Interviewer: The target is a DUF3168 domain-containing protein from Sphingomonas: MIAGTLLQAMLVARLRGALAGASVFEAPPVRSARPFVVVDMPVLSDWGTKDAAGREGRVVVQLFDDGEVPERLRTLAAVAEGAVLSAPAGLAGWRIVSLVFVRSRVVREGKGWVGSVEFRVRMLAG

The starting minibinder is: SPKEREFKEAERVFKLFVKEYKKAVKDGKFKEAFFYLVVLFGALIKYLKENFPDSELLKKTIKVYKEVLRRGQ

Backbone model:
């Protein structure tokens, strides 16, 4: 759905503005210095009313870092959460009517760390 | 059909982006809008390449995208 592509592009642009020192991608890169962030393509389903097209689904931001401890990753995840939650409601012909934090996780991956921040979104056209 | 609905939505989005582009130029706000316009048109091109690669809409969108890039140089 086009709403997912637009939402992903807007969130990538916002995160690039908000996250100093981390590259932000729309898909896992072949190679990137850490830390880096990936905004998953939102998977949206039909939602809404007979009078307005609507979409609902999940937004997932993944964060990847190195180091002995995940403190830098946790800091980036917190900034990412705030940047996503403060997104303007207007989005290229869509209006975000709800955007709520669901969960975040940080786990060790090899010698490094992977974080995820998940949100629930609902949008209406118009 | 679901595919026809998706295409109609893409057409509406294209028209909105062109309107926003023209308004930004008319209002003398193009410099401030440039990065946002590049992001929007880039996303639409990505969507159309993946879902409607043979459409005239994709060709039109690429044409306007190139115009936006040229104006921003």
């Amino acid at each position: 759905m086009i709403a997912g592509t637009l939402l992903q592009a807007m969130l990538v642009a916002r995160l690039r503005g908000a996250l100093a020192g981390a590259s932000v991608f729309e898909a896992p890169p072949v190679r990137s210095a850490r830390p880096f962030v990936v905004v998953d393509m939102p998977v949206l389903s039909d939602w809404g009313t007979k009078d307005a097209a609507g979409r609902e689904g999940r937004v997932v931001v993944q964060l990847f870092d190195d180091g002995e401890v995940p403190e830098r990753l946790r800091t980036l995840a917190a900034v990412a959460e705030g940047a996503v939650l403060s997104a303007p409601a207007g989005l290229a012909g869509w209006r975000i009517v709800s955007l709520v934090f669901v969960r975040s996780r940080v786990v060790r991956e090899g010698k490094g760390w992977v974080g995820s921040v998940e949100f629930r979104v609902r949008m209406l056209a118009g | 059909s679901p595919k026809e609905r998706e295409f109609k939505e893409a057409e509406r989005v294209f028209k909105l982006f062109v309107k926003e582009y023209k308004k930004a130029v008319k209002d003398g706000k193009f410099k401030e809008a440039f990065f946002y316009l590049v992001v929007l048109f880039g996303a639409l091109i990505k969507y159309l390449k993946e879902n409607f690669p043979d459409s005239e809409l994709l060709k039109k969108t690429i044409k306007v995208y190139k115009e936006v890039l040229r104006r921003g140089q």

Designer: All structures and binding outcomes here are computed predictions, not laboratory measurements.

Interviewer: Does L16T, in the binder's first helix, reduce its affinity for the target?

Designer: No, it raises the predicted affinity. Leu16 rests against the target's Ala92, while the smaller threonine touches both Ala92 and Gly93 in that loop. The binder's second helix also gains contacts: Phe35 with target Ala13, and Leu40 with target Met10 and Leu91. Less bulk beside the loop may let both helices settle closer. This variant becomes the parent, the design that further changes build on.

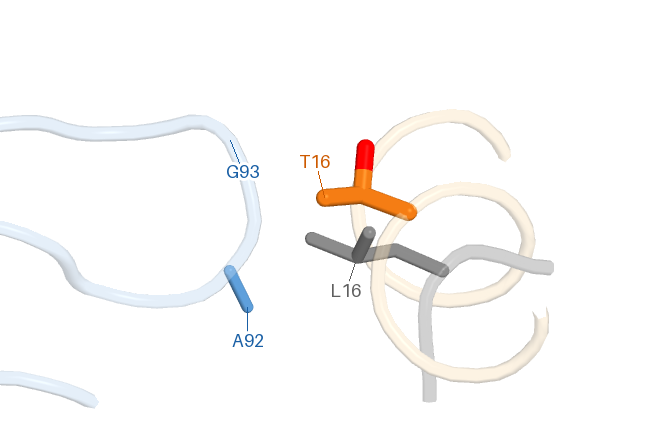
L16T beside target Ala92 and Gly93, with the old side chain gray, the new one orange and target residues blue. Throughout, dashed lines are the polar contacts of just the one model drawn; the text goes by what most predictions agree on, which may be fewer bonds.

Interviewer: What are E9P and Y47T together likely to do to binding?

Designer: Likely diminish it greatly. In the parent, binder Glu9 forms a salt bridge with target Arg55, and binder Tyr47 covers target Met1, Ile2 and Thr5. The variant cannot be placed reliably on the target. Proline may distort the first helix, and threonine offers much less surface than an aromatic ring, so either could be responsible.

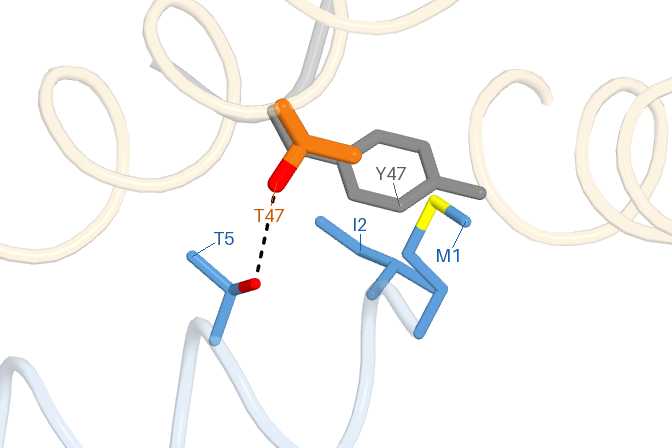
Y47T with target Met1, Ile2 and Thr5.

Interviewer: Would you expect R70K to help this binder engage the target?

Designer: No, predicted engagement seems unaffected. Position 70 is on the binder's third helix, where neither arginine nor lysine keeps a steady contact with the target. The change also preserves the positive charge. The parent keeps Arg70.

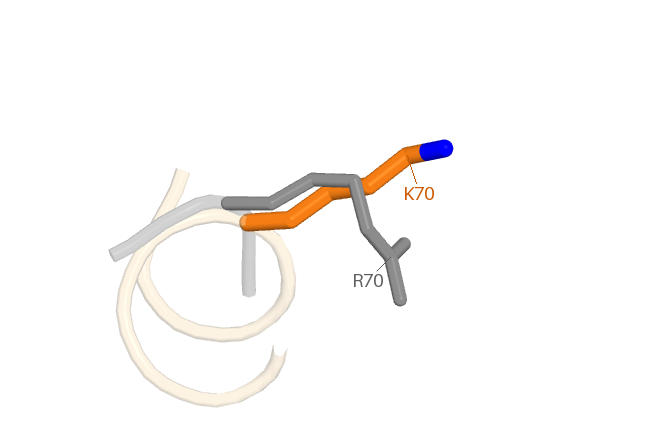
R70K, with no target residue near enough to be drawn.

Interviewer: Do E9W and A43R make this a weaker binder?

Designer: Yes, far weaker in the prediction, with no dependable bound arrangement. The parent's Ala43, on the second helix, sits against the target's helical Thr5 and Leu6, where a long, charged arginine probably has little room. Tryptophan also cannot replace binder Glu9's salt bridge to target Arg55. This pair does not separate the two effects.

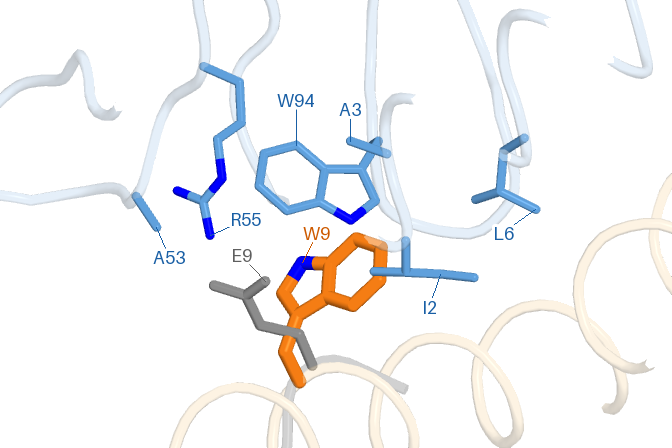
E9W, with the variant laid onto the parent's pose, among target Ile2, Ala3, Leu6, Ala53, Arg55 and Trp94.

Interviewer: Do R5E and Y47F reduce the binder's affinity?

Designer: Yes, predicted affinity falls sharply. Arg5, on the binder's first helix, pairs with target Asp46 despite lying near the positive target Arg55. Glutamate reverses that charge and finds no stable partner. At binder position 47, phenylalanine still covers target Met1 and Ile2 but loses Thr5. New packing of binder Glu9 on target Ile2, and binder Glu20 on target Ala92, apparently does not compensate.

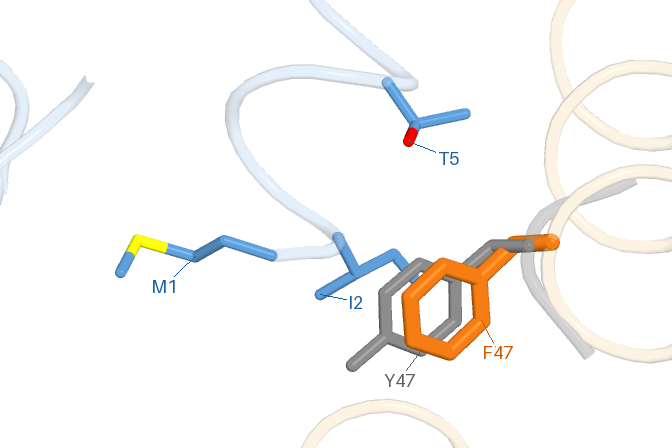
Y47F with target Met1, Ile2 and Thr5.

Interviewer: What are E9A and F35M likely to do to binding?

Designer: Likely diminish it a great deal. Binder Ala9 only grazes target Ile2, where glutamate reaches target Arg55. Methionine at binder position 35 does not hold the ring's contact with target Ala13, and binder Leu40 loses target Met10. Both helices give up contacts, so I cannot blame one change alone.

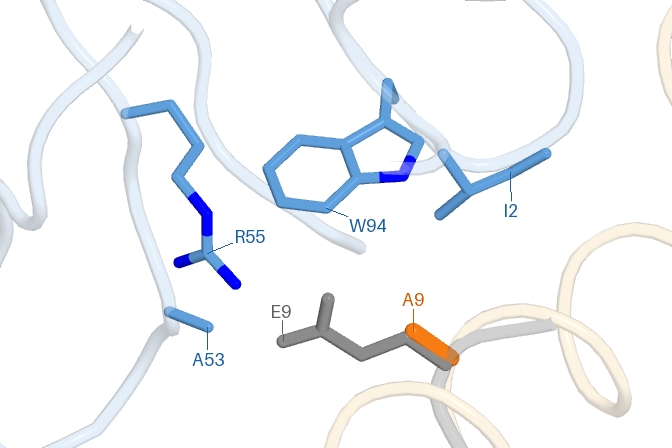
E9A with target Ile2, Ala53, Arg55 and Trp94.

Interviewer: Would you expect R5L and K46A to help the binder engage?

Designer: No, they should hinder engagement severely. The parent has salt bridges from its Arg5 to target Asp46 and from its second-helix Lys46 to target Glu26. Neither leucine nor alanine stays in contact with the target. Lost charge pairing is a plausible cause, although the bridges need not matter equally.

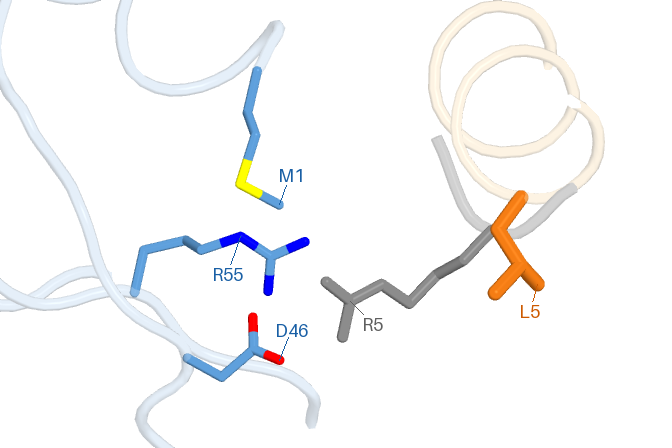
R5L with target Met1, Asp46 and Arg55.

Interviewer: Does T16Y make this a weaker binder of the target?

Designer: Yes, it is predicted to be weaker. Tyrosine touches the same target residues as threonine, Ala92 and Gly93, but binder Leu40 comes away from target Met10. Leucine and tyrosine both fare worse than threonine here, which suggests that a large side chain against this loop disturbs the packing nearby.

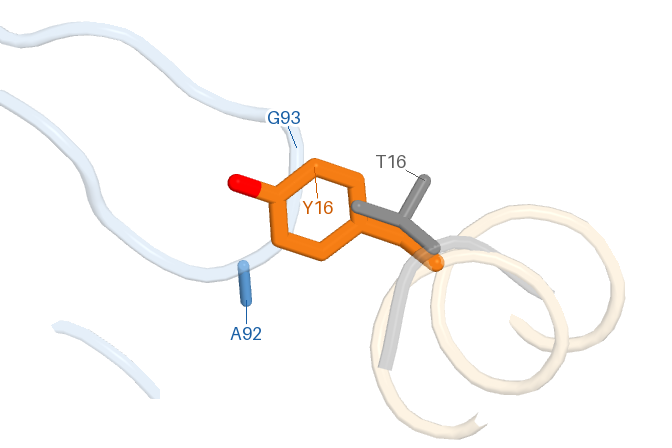
T16Y with target Ala92 and Gly93.

Interviewer: Does E20M reduce affinity for the target?

Designer: Yes, the computed drop is large. Glu20, on the binder's first helix, only brushes target Ala92, whereas methionine packs against it. Meanwhile binder Leu40 trades target Met10 and Leu91 for Ala92. My inference is that the added contact at the loop costs more valuable packing against larger hydrophobic side chains.

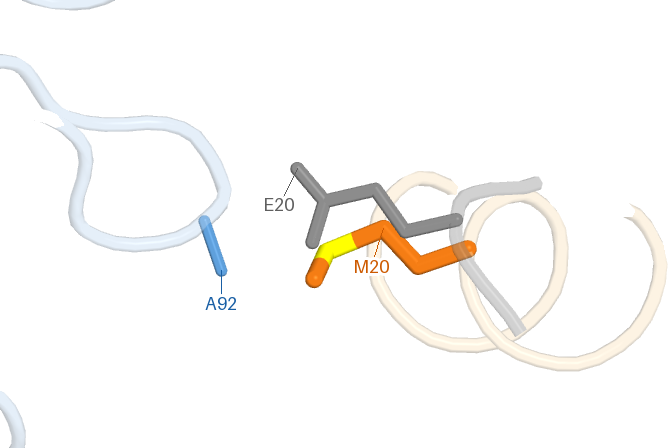
E20M beside target Ala92.

Interviewer: What are E9D and A43I likely to do to binding?

Designer: Likely diminish it heavily, and no trustworthy pose emerges. Aspartate keeps the charge of binder Glu9 but has less reach toward target Arg55. Isoleucine adds branched bulk where binder Ala43 fits against target Thr5 and Leu6. Crowding would fit both this result and the arginine one, but each variant also alters position 9.

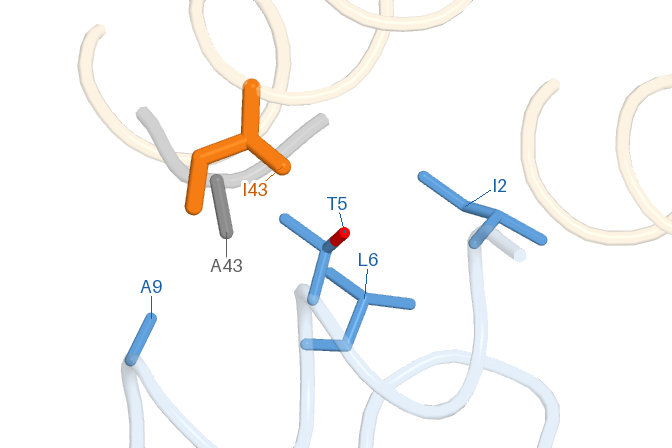
A43I with target Ile2, Thr5, Leu6 and Ala9.

Interviewer: Would you expect L40M to help the binder engage the target?

Designer: No, it should hinder engagement. Binder Leu40 lies against target Leu6, Met10 and Leu91, a hydrophobic patch spanning helix and loop. Methionine keeps Met10 and Leu91 but exchanges Leu6 for target Ala9. Both side chains are nonpolar, so leucine's branched shape probably fits the patch better than a flexible, linear chain.

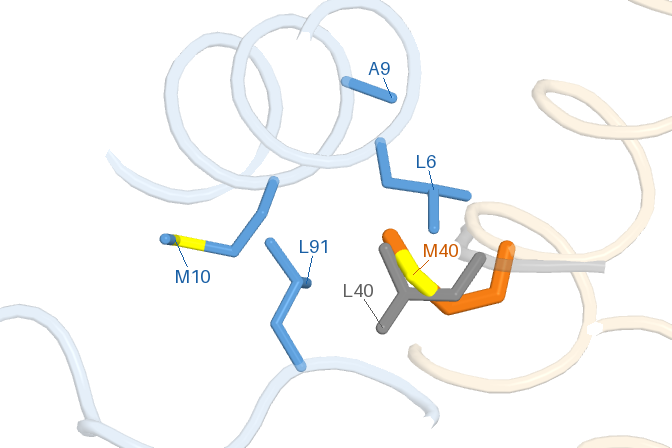
L40M with target Leu6, Ala9, Met10 and Leu91.

Interviewer: Do E9N and Y36F make the binder weaker?

Designer: Yes, much weaker as modelled, and its position on the target becomes uncertain. Tyr36, on the parent's second helix, hydrogen bonds to the backbone of target Gly90 and Ala92. Phenylalanine lacks the hydroxyl for that, and asparagine at binder position 9 lacks the charge for a salt bridge with target Arg55. Either loss could contribute.

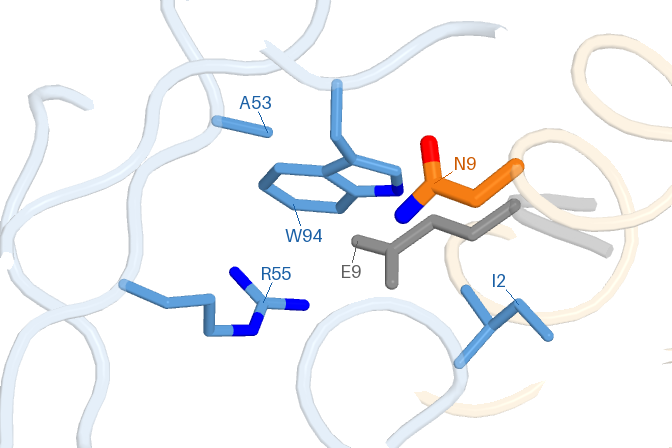
E9N with target Ile2, Ala53, Arg55 and Trp94.

Interviewer: Does R5N reduce the binder's affinity?

Designer: Yes, it reduces the predicted affinity. The short, neutral asparagine gives up the salt bridge to target Asp46 and makes no lasting contact in its place. Because this change comes alone, it suggests that binder Arg5's pairing is worth more than any repulsion from target Arg55.

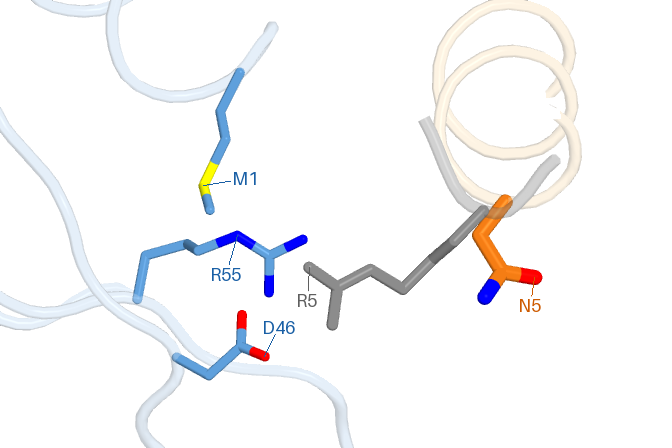
R5N with target Met1, Asp46 and Arg55.

Interviewer: What are F17L and E20N likely to do to binding?

Designer: Likely enhance it. On the binder's first helix, Leu17 rests on target Ala92 as phenylalanine does, and Asn20 skims it as glutamate does. Binder Phe35 shifts from target Ala13 to Met10, while binder Leu40 loses Met10. These contacts do not explain the gain or show which change supplies it. Both changes pass into the new parent.

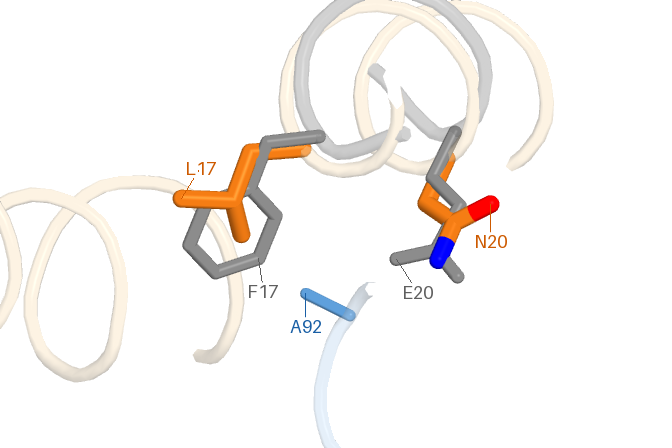
F17L and E20N beside target Ala92.

Interviewer: Would you expect K3R and N20E to help this binder engage?

Designer: Yes, they should help. Binder position 3, early in the first helix, has no steady target contact with either side chain, and the restored Glu20 touches target Ala92 as lightly as asparagine does. The differences lie elsewhere. Binder Phe35 returns from target Met10 to Ala13, binder Val39 picks up Met10, and binder Tyr36 gains a hydrogen bond to the target's Ala92 backbone. Binder Arg12 and Thr16 both let go of target Gly93. The second helix may be better seated, though neither change can take the credit alone. This variant becomes the parent.

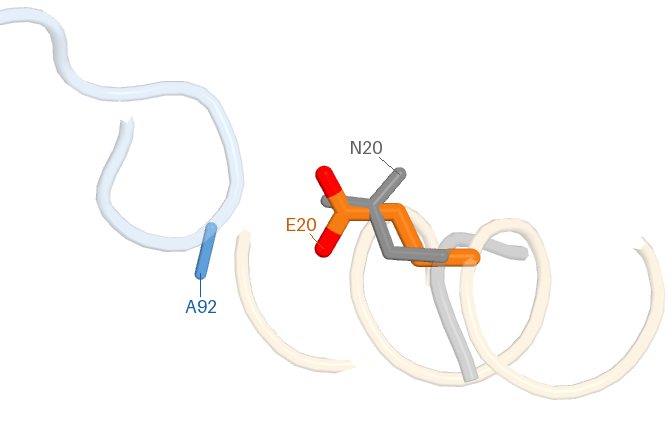
N20E beside target Ala92.

Interviewer: Do E9Y and F35I make this a weaker binder?

Designer: No, predicted binding is about the same. Binder Tyr9 gives up the bridge to target Arg55 but lies against target Ala53 and Trp94, and binder Glu6 takes over the pairing with Arg55. Binder Ile35 loses the ring's contact with target Ala13, and packing also lapses between binder Val13 and target Ile2, and between binder Lys46 and target Glu26. So Glu9 is replaceable in this setting, perhaps because the new contacts offset the losses. The parent stays as it is.

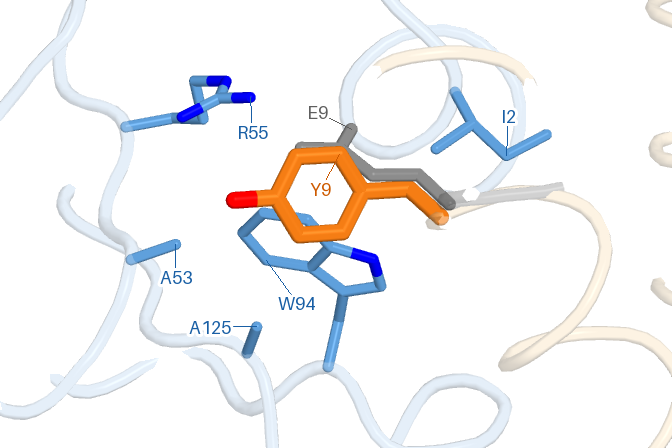
E9Y with target Ile2, Ala53, Arg55, Trp94 and Ala125.

Interviewer: Do F35V and K46Q reduce affinity for the target?

Designer: No, they leave the computed affinity roughly as it is. Valine at binder position 35 no longer holds target Ala13. Glutamine at binder position 46 loses lysine's hydrogen bond to target Gln8, along with its packing and salt bridge at target Glu26. Those contacts seem dispensable in this parent, which hints that R5L may matter more than K46A in their pairing. Neither change is carried forward.

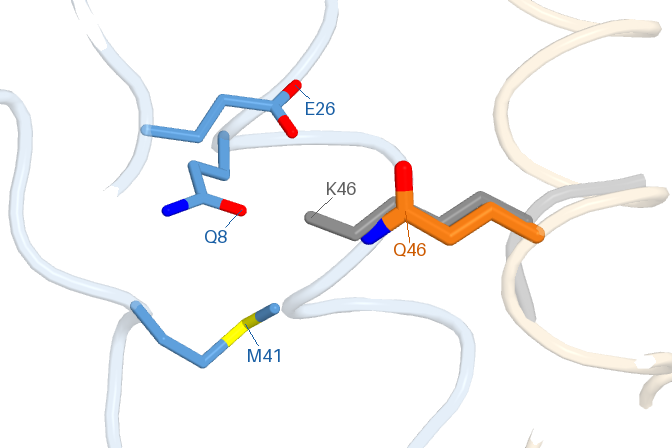
K46Q with target Gln8, Glu26 and Met41.

Interviewer: Which design comes out best overall?

Designer: The one carrying K3R, L16T and F17L, which is predicted to bind far better than the start. Its sequence is: SPREREFKEAERVFKTLVKEYKKAVKDGKFKEAFFYLVVLFGALIKYLKENFPDSELLKKTIKVYKEVLRRGQ

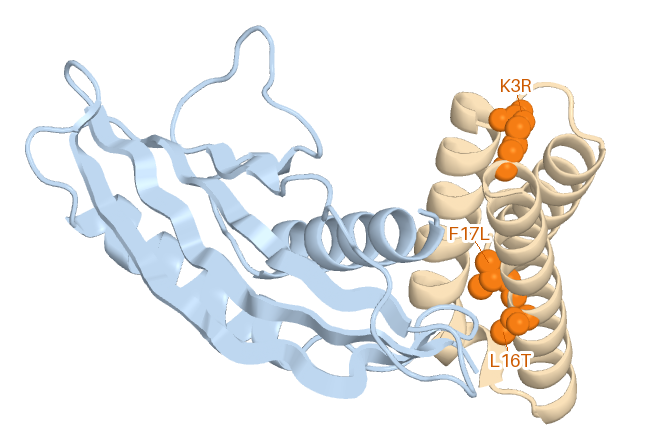
The whole final complex, with the target pale blue, the binder pale orange and the side chains that differ from the start as orange spheres.

Interviewer: What does this target want from a binder?

Designer: The predictions favor closely fitted, mostly nonpolar packing along the target's N-terminal helix and the loop around its Ala92. Binder Val13 meets target Ile2 and Leu6, binder Val39 meets target Ala9, Met10 and Ala13, and binder Leu40 spans helix and loop, where it does better than methionine. They also favor keeping the binder's small Ala43, its Tyr47 over the target's N-terminus and its Tyr36 bonded to the loop backbone, although that evidence comes only from paired changes.

Beside the loop, the favored binder has a compact threonine at 16, leucine at 17 and a polar residue at 20. Bulk at 16 and methionine at 20 are best avoided, even though both touch the target.

Among the binder's charged residues, arginine is favored over asparagine at 5, though its salt bridge is not among the final design's steady contacts. Target Arg55 seems to want an acidic partner, usually binder Glu9: the only variant that tolerates a change there supplies Glu6 instead. Binder Phe35 and Lys46 accept some substitutions despite their contacts, so touching the target does not by itself make a residue important for predicted binding.